# Designing a minibinder against a Rhodococcus lipoprotein

The surface this binder covers is a patchwork: a short helix, neighbouring strands and several loops, with small nonpolar side chains and prolines set among charged residues. It belongs to a predicted Rhodococcus lipoprotein with a conserved Yx(FWY)xxD motif.

Target sequence: MKKRTLLAQTVGLGAALVLLSGCGSDTAAQDAQSNSPAPKASAAPASPTPSDAAPVAQLGATSTALGDVVTDAAGYTLYWFTQDTPTTSACVGQCATIWPPTLGAPKAADGTDLPGTLGTVTRPDGGAQQAVYDGRPLYRFAKDDAPGQTNGEGVKGQWHVALVTPAPTAPAAGQ

Starting design, a 64-residue helical minibinder: NEELIRLAERFLREYRLSAYDRQELRWYLRRLKEGMREGYDPEDMAYIYRILRNFLNYIRRQAR

Predicted structure:
């Protein structure tokens, strides 16, 4: 005997019936103004201090065994993620720890010829602008210890170096 | 690694950082704080610490 079976008449439905209080929420919402204490106007000046107009991500290029790759200003190889789109950046949270996004509006460094289209995407994890090259949001790989390394190529089958001149093949320019 | 965070925060206060460098410092600081709060994998966090250290060294060289 499941000792509690005596309470088999206990509602299997739980106390959903007490939801007569379901209306309570509506009543509280009416007087949001009753106190109207600007909860601490202290937050007002902290609003967007875009300390600078807009960060610029300087992009370079270097030759590697994989071809000419796009680099950041420090010369580190940049990568793209197969799950991204030209308007979405899917690597967030811990992913972005191993693959730090390249932040800022992209611009070719002086003396660098970047024929691909430059753009930005707004990141979902805080709204920072991430540099986009040929429709692909750009990242660095944390395990590249020095400029010129391409250790991120092919990781999980999902990460690839950003080629300066990707073969704009029949597979849509979207990649 | 709290000393590295304090150093990065000092760079943000005392500096003439480009918009790019300022955003990068803020990005890594936010990732470190989020990782401590949310309990990110310590191995992943170690990569952030190393990248931040190297980035601060890079900034110091550019400030010459």
């Amino acid at each position: 005997m499941k000792k509690r079976t005596l309470l088999a008449q206990t509602v299997g439905l739980g106390a959903a019936l007490v939801l007569l209080s379901g209306c309570g929420s509506d009543t509280a919402a009416q007087d949001a103004q009753s106190n109207s204490p600007a909860p601490k106007a202290s937050a007002a000046p902290a609003s967007p201090t875009p300390s600078d107009a807009a960060p610029v991500a300087q992009l370079g290029a270097t030759s590697t065994a994989l071809g000419d790759v796009v680099t950041d200003a420090a010369g580190y190889t940049l990568y793209w993620f197969t799950q991204d789109t030209p308007t979405t950046s899917a690597c967030v949270g811990q992913c972005a720890t191993i693959w730090p996004p390249t932040l800022g509006a992209p611009k070719a460094a002086d003396g660098t010829d970047l024929p691909g289209t430059l753009g930005t995407v707004t990141r979902p994890d805080g709204g920072a602008q991430q540099a986009v090259y040929d429709g692909r949001p750009l990242y660095r790989f944390a395990k590249d210890d020095a400029p010129g390394q391409t250790n991120g190529e092919g990781v999980k089958g999902q990460w690839h170096v950003a080629l300066v001149t990707p073969a704009p093949t029949a597979p849509a320019a979207g990649q | 690694n709290e000393e590295l965070i304090r150093l990065a925060e000092r760079f943000l206060r005392e500096y003439r950082l480009s918009a790019y460098d300022r955003q990068e410092l803020r990005w890594y600081l936010r990732r470190l704080k989020e990782g401590m709060r949310e309990g990110y994998d310590p191995e992943d966090m170690a990569y952030i610490y190393r990248i931040l250290r190297n980035f601060l060294n890079y900034i110091r060289r550019q400030a010459r």

The binder's second helix lies across target residues Pro55, Ala57, Pro100 and Leu103, its third helix reaches from Thr97 to Asp145, and the loop between them meets Gly93 and Gln94. All structures and changes in binding described here come from computation, not from measurement. Each variant mutates one binder residue in the baseline, the best design so far, and is compared with that baseline.

Variant 1. The mutation p.Tyr47Ile is predicted to impair binding severely. In the baseline, this third-helix tyrosine rests against the target's Ala142 and Lys143. With isoleucine, the model cannot place the binder reliably, so the new contacts are unknown. A short, branched side chain may be unable to cover what the broad ring does.

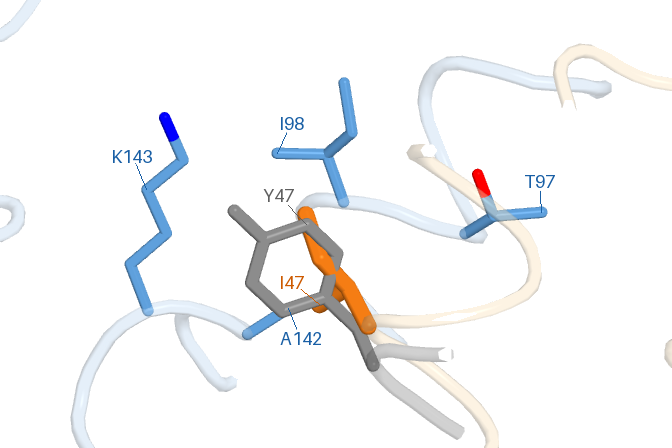
Position 47 in p.Tyr47Ile, with the old side chain in gray, the new one in orange, and target residues Thr97, Ile98, Ala142 and Lys143 in blue. Only one of the repeated predictions is pictured each time, with dashes for its possible hydrogen bonds; only those that persist from model to model count as bonds in the text.

Variant 2. With p.Tyr28Met, the design is less likely to bind, by the model. Tyr28, in the second helix, leans on the target's Pro100, while the methionine variant has no trustworthy placement. Aromatic rings stack well against proline, and a flexible chain may be a poor substitute.

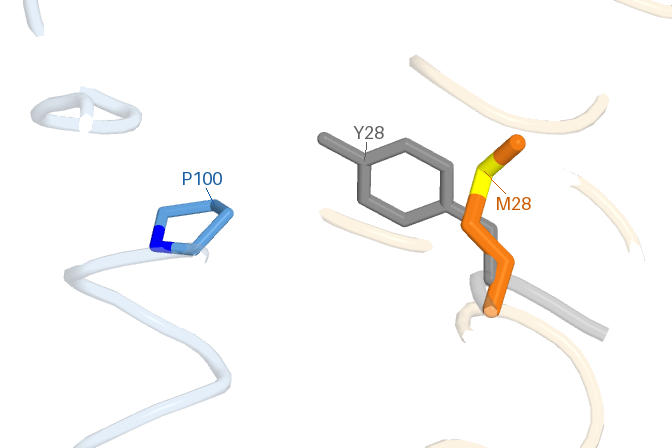
The p.Tyr28Met mutation beside target Pro100.

Variant 3. The mutation p.Arg50Leu is predicted to be tolerated, with little change either way. Arg50, in the third helix, forms a salt bridge with the target's Asp145, whereas leucine makes no lasting contact. The bridge apparently adds little overall, as is common for charge pairs exposed to water. The baseline keeps its arginine.

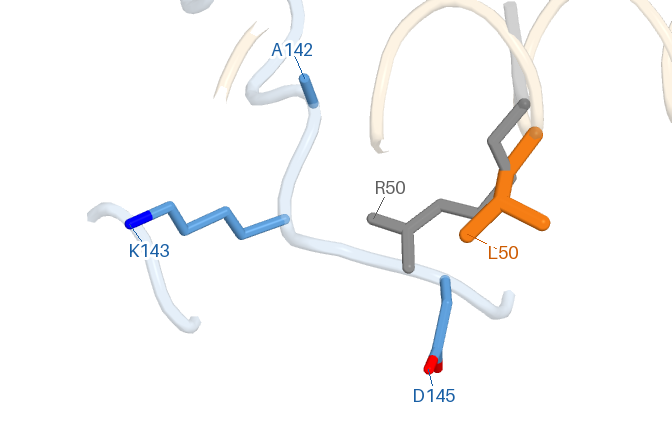
The p.Arg50Leu mutation with target Ala142, Lys143 and Asp145.

Variant 4. For p.Arg31Ile, the predicted effect is positive. The second-helix arginine only grazes the target's Asp125, while isoleucine settles against Thr97, whose methyl group suits a nonpolar neighbour. The binder also shifts: its Arg30 gains a hydrogen bond to the backbone of target Asp125, and its Tyr40 reaches Thr97. The benefit may come from this repositioning as well as from isoleucine's own contact. This variant becomes the baseline.

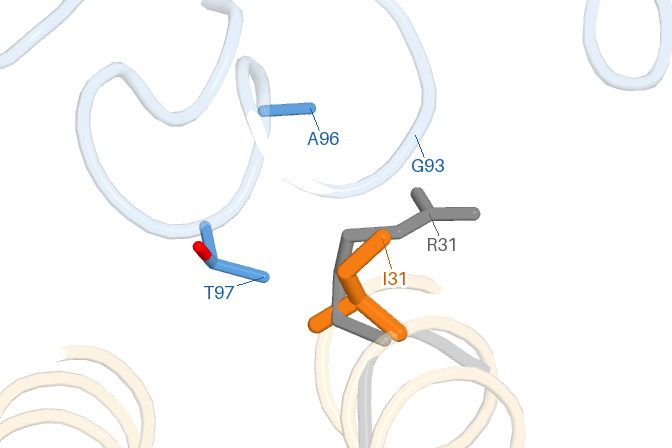
The p.Arg31Ile mutation with target Gly93, Ala96 and Thr97, the old binder superimposed on the new pose.

Variant 5. The p.Asn54Arg variant is predicted to bind better. Asparagine at this third-helix position has no persistent partner, but the longer arginine hydrogen-bonds to the backbone of target Asp145. It also brings its positive charge near the target's Arg140, a cost that the new bond seems to outweigh. Arg54 joins Ile31 in the baseline.

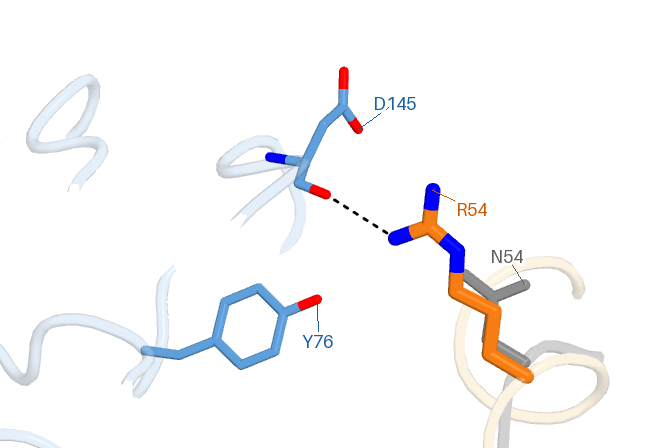
The p.Asn54Arg mutation with target Tyr76 and Asp145.

Variant 6. The mutation p.Ile51Phe is predicted to be very damaging. In the baseline, third-helix Ile51 fits against the target's Arg140 and Ala142. Phenylalanine keeps only Arg140, and the binder's Arg54 loses its hydrogen bond to the Asp145 backbone. The ring may be the wrong size and shape for this spot, disturbing the next helical turn too.

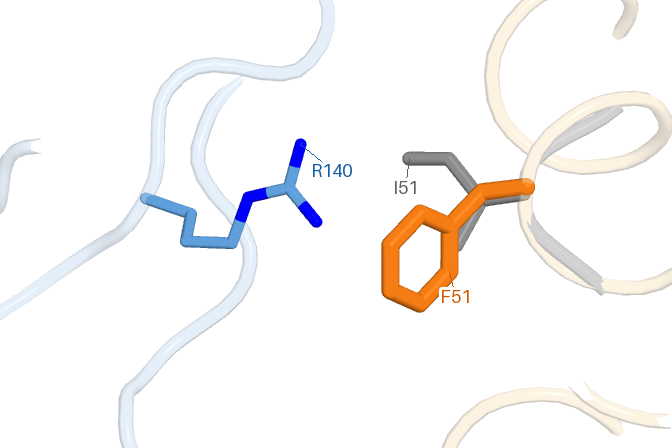
The p.Ile51Phe mutation with target Arg140, the old binder superimposed on the new pose.

Variant 7. Removing a hydroxyl group through p.Tyr40Phe has a negative predicted effect. Both rings, projecting from the loop between the second and third helices, lie against the target's Gly93, Gln94 and Thr97. The contacts therefore do not explain the loss, although the chemistry suggests that tyrosine's polar tip is useful.

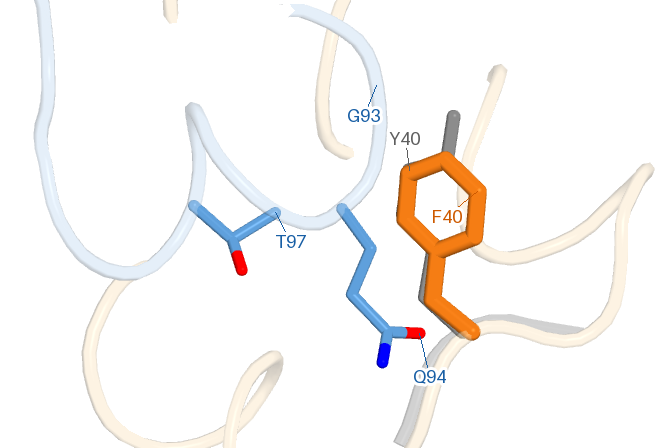
The p.Tyr40Phe mutation with target Gly93, Gln94 and Thr97.

Variant 8. With p.Arg22Leu, the binder is predicted to bind worse. Arg22, in the second helix, just brushes the target's Pro50, and leucine finds no regular partner. The binder's Gln23 gains a hydrogen bond to the backbone of target Leu103, yet the design still falls behind. These contacts offer no clear reason.

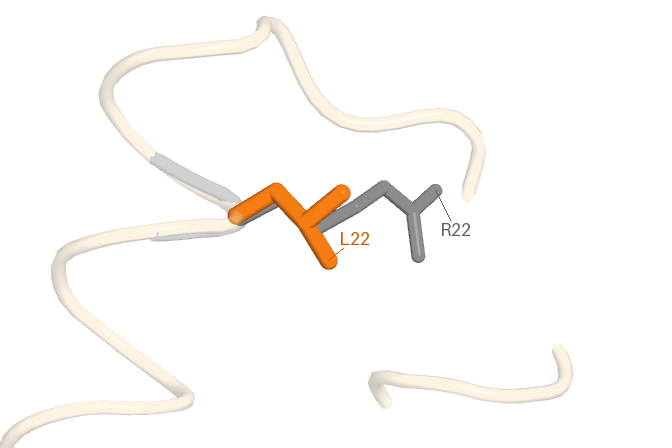
The p.Arg22Leu mutation, the old binder superimposed on the new pose, with no target residue near enough to draw.

Variant 9. The predicted effect of p.Tyr40Trp is strongly negative. Tryptophan meets the same target residues as tyrosine, Gly93, Gln94 and Thr97, so no missing partner accounts for it. Together with the phenylalanine result, this suggests that the loop position needs tyrosine's particular shape and hydroxyl, beyond simply an aromatic ring.

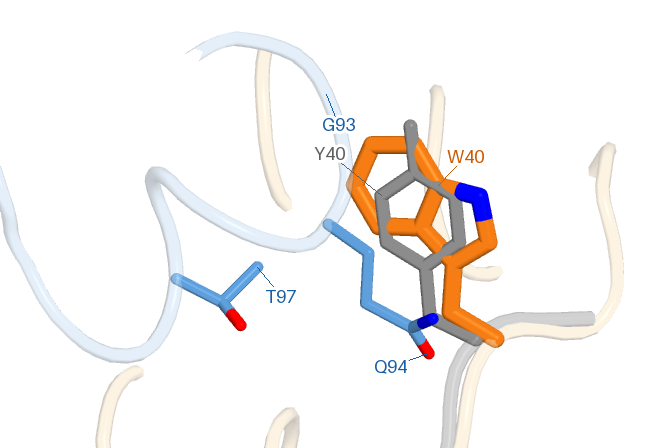
The p.Tyr40Trp mutation with target Gly93, Gln94 and Thr97.

Variant 10. The mutation p.Arg22Val is predicted to impair binding. Like leucine, valine gives up the faint touch on target Pro50 and makes no stable contact of its own. Since both nonpolar replacements lose ground, arginine's charge or its fit within the binder may matter, but the interface does not settle the question.

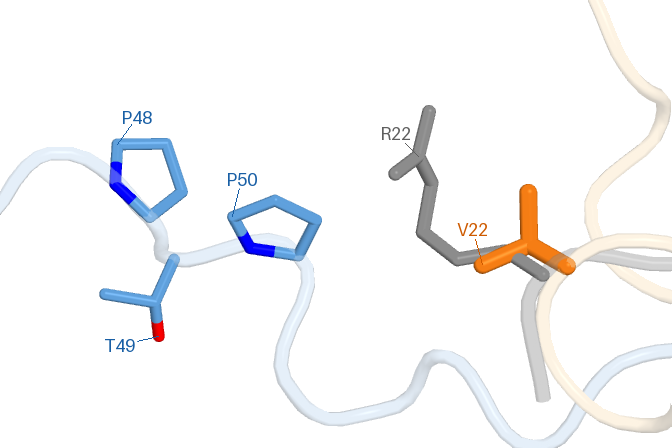
The p.Arg22Val mutation with target Pro48, Thr49 and Pro50.

Variant 11. The p.Tyr47Lys variant is far less likely to bind, by the model. Lysine retains tyrosine's contact with target Ala142 but loses Lys143, whose positive charge could repel it. Uncharged isoleucine also fared very poorly here, so the simpler inference is that both lack the broad aromatic face.

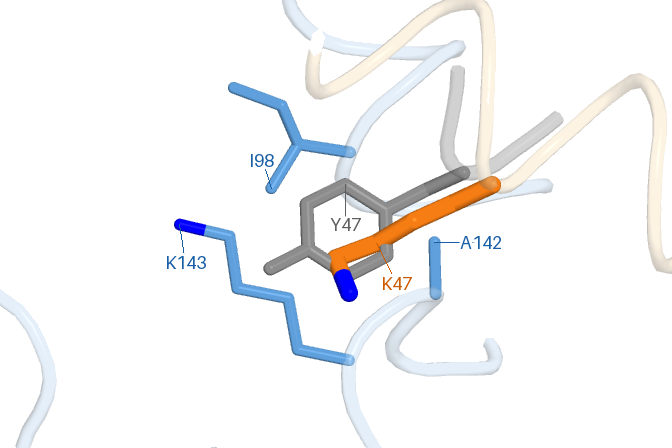
The p.Tyr47Lys mutation with target Ile98, Ala142 and Lys143.

Variant 12. With p.Ile51Asp, the design is predicted to bind much worse. Aspartate forms a salt bridge with target Arg140, and the binder's Tyr47 picks up Ile98. However, isoleucine's nonpolar contact with Ala142 disappears, and the binder's Arg54 leaves Arg140 and loses its bond to the Asp145 backbone. Phenylalanine lost that bond and Ala142 as well, which suggests that isoleucine's fit is worth more than a new charge pair.

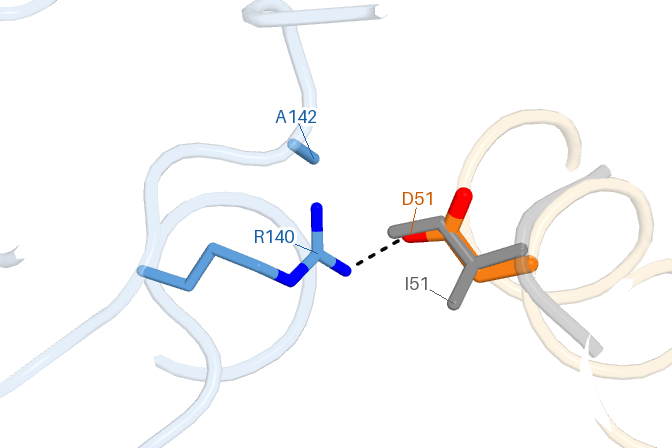
The p.Ile51Asp mutation with target Arg140 and Ala142.

Variant 13. The mutation p.Leu17Ala is predicted to be highly damaging. Neither side chain, in the loop before the second helix, stays in touch with the target, so the contacts give no explanation. Leucine may support the binder's own fold and thereby hold the binding helices in place.

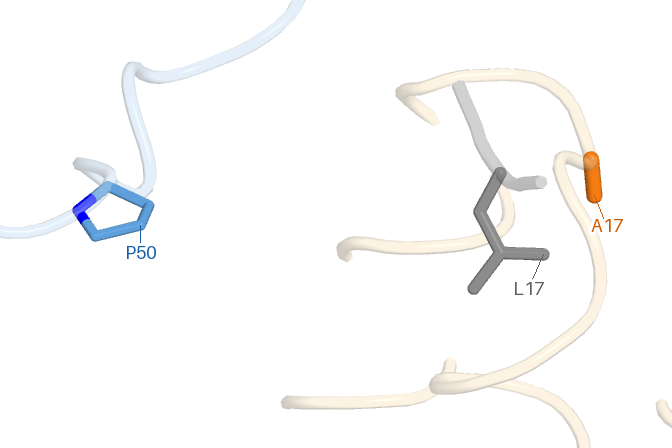
The p.Leu17Ala mutation with target Pro50.

Variant 14. For p.Arg54Gln, the predicted effect is negative. Glutamine removes the positive charge beside target Arg140, but it only skims Tyr76, Arg140 and Asp145, and the hydrogen bond to the Asp145 backbone is gone. As with the original asparagine, a shorter amide side chain seems unable to reach well enough.

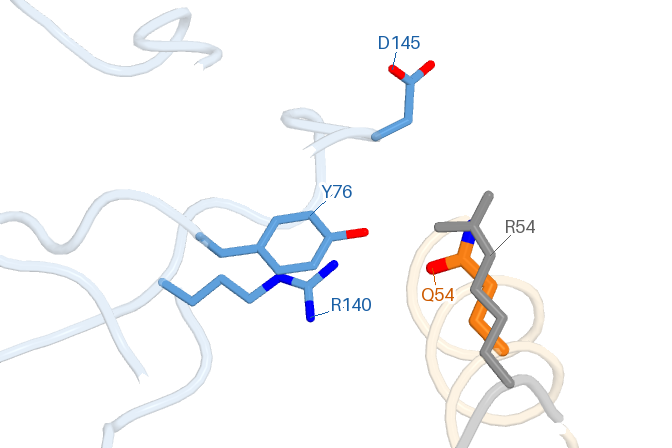
The p.Arg54Gln mutation with target Tyr76, Arg140 and Asp145.

Variant 15. The p.Asp44Ile variant is predicted to bind worse. Asp44, early in the third helix, sits against the target's Ile98, and isoleucine keeps that contact while adding Thr97. The extra nonpolar contact leaves the decline unexplained. Aspartate often stabilizes the first turn of a helix, and that may be its role here.

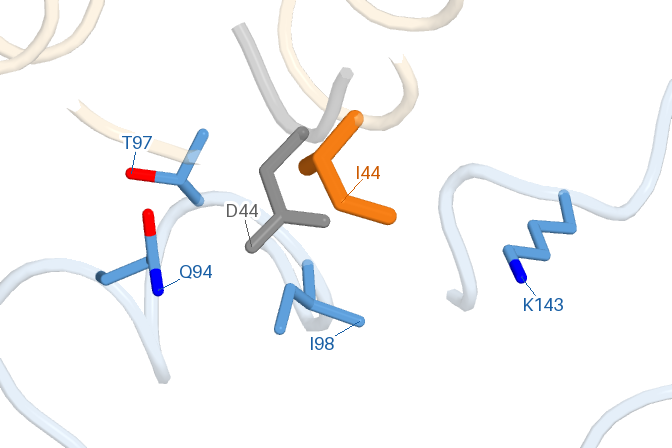
The p.Asp44Ile mutation with target Gln94, Thr97, Ile98 and Lys143.

Variant 16. The mutation p.Arg16Met is predicted to leave binding essentially unchanged. Arg16, in the loop before the second helix, has only a glancing contact with target Pro48, and methionine has none that lasts. This peripheral side chain appears to contribute little, and the baseline stays as it is.

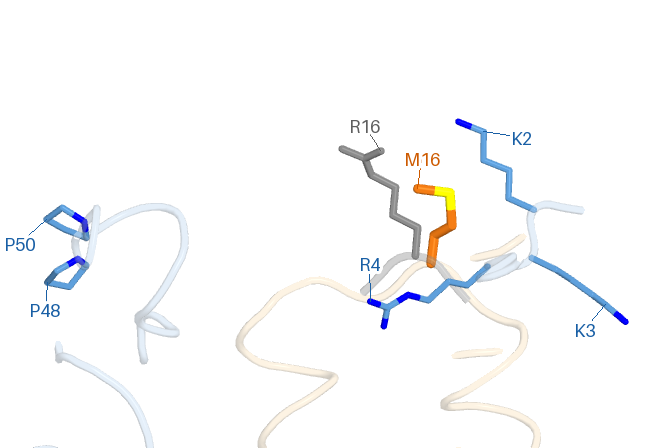
The p.Arg16Met mutation with target Lys2, Lys3, Arg4, Pro48 and Pro50.

Variant 17. The mutation p.Ile48Ala is predicted to be advantageous. Third-helix Ile48 presses against target Thr97, which alanine only just reaches. Around it, the binder's Ile31 gains target Gly93 and its Tyr47 gains Ile98, while its Tyr40 lets go of Thr97. The smaller side chain plausibly lets its neighbours settle more comfortably around the target's short helix. Ala48 is carried into the baseline.

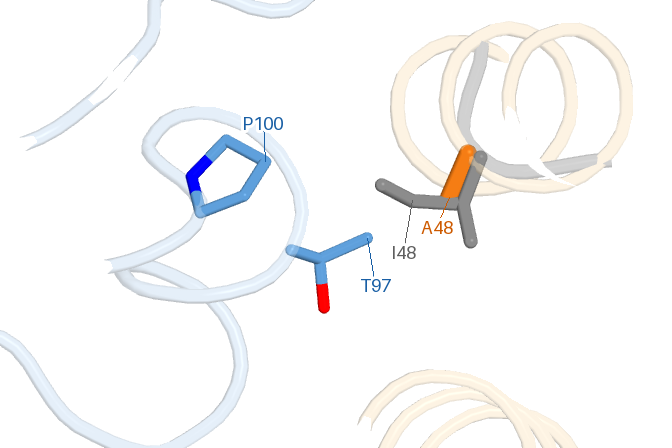
The p.Ile48Ala mutation with target Thr97 and Pro100.

Variant 18. On this new baseline, p.Tyr40Trp is predicted to impair binding greatly. Tyrosine now lies against target Gly93 and Gln94 and hydrogen-bonds to the Gln94 backbone. Tryptophan keeps both neighbours and adds Thr97, and the binder's Asp44 gains Gln94, but the hydrogen bond is lost. All the replacements at this position are consistent with a preference for tyrosine's hydroxyl and ring size.

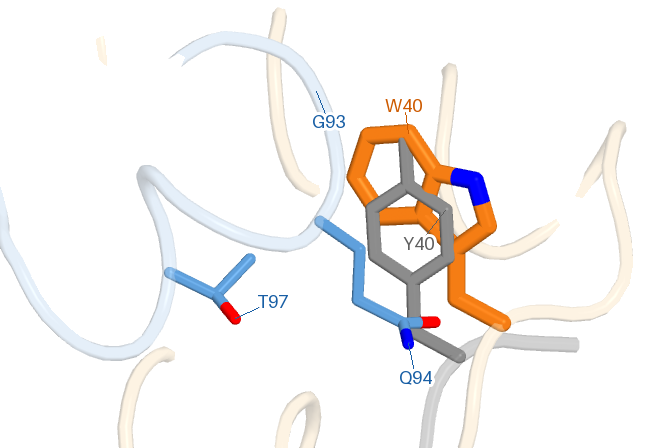
The p.Tyr40Trp mutation in the Ala48 background, with target Gly93, Gln94 and Thr97.

Variant 19. The predicted effect of p.Trp27Tyr is sharply negative. Trp27, in the second helix, nestles among the target's Ala96, Pro101, Leu103, Arg123 and Asp125. Tyrosine keeps Pro101 and Leu103 and hydrogen-bonds to Arg123 and Asp125, and the binder's Tyr40 regains Thr97, but Ala96 is left behind. Filling this site with the larger double ring seems to matter more than adding polar bonds.

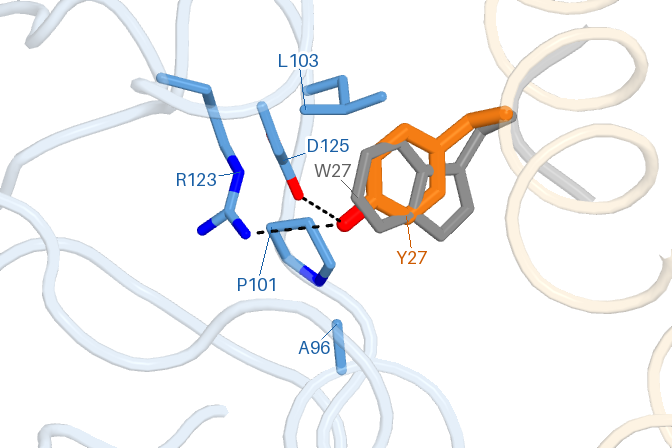
The p.Trp27Tyr mutation with target Ala96, Pro101, Leu103, Arg123 and Asp125.

The best design overall is variant 17, which carries p.Arg31Ile, p.Asn54Arg and p.Ile48Ala. It is predicted to bind far better than the starting design, and the model is confident in its interface.

Final design: NEELIRLAERFLREYRLSAYDRQELRWYLRILKEGMREGYDPEDMAYAYRILRRFLNYIRRQAR

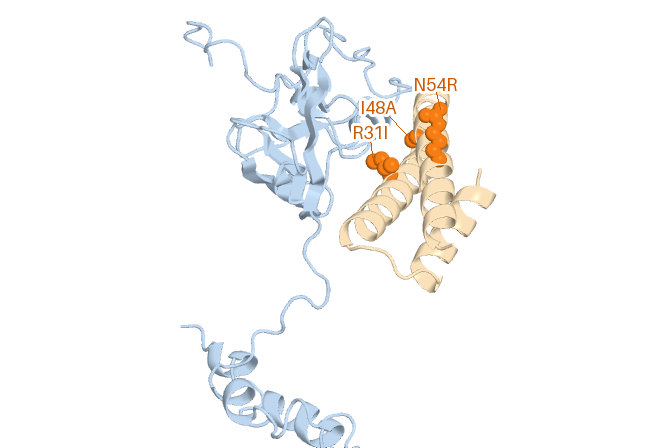
The whole final complex, with the target in pale blue, the binder in pale orange, and the side chains that differ from the start as orange spheres.

What does this target want from a binder? On the second helix, the predictions favor tryptophan at position 27 to fill the site between target Ala96, Pro101, Leu103 and Arg123, tyrosine at 28 against Pro100, and nonpolar isoleucine at 31 against Gly93, Ala96 and Thr97. In the following loop, they favor tyrosine at 40, with its hydroxyl available to the target's Gln94 backbone.

On the third helix, they favor aspartate over isoleucine at 44, tyrosine's broad ring at 47 across target Ile98, Ala142 and Lys143, and a small side chain at 48 beside Thr97. Position 51 does best with isoleucine against Arg140 and Ala142, and position 54 with an arginine long enough to bond to the Asp145 backbone. Binder positions 16 and 50 appear more forgiving.

The predictions argue against swapping one aromatic ring for another at 27 or 40, dropping the ring at 28 or 47, and putting a bulky ring or a negative charge at 51. They also favor keeping the binder's Leu17 and Arg22, although these make little or no contact with the target. On this surface, side chains of the right size and shape appear to count for more than extra contacts or salt bridges.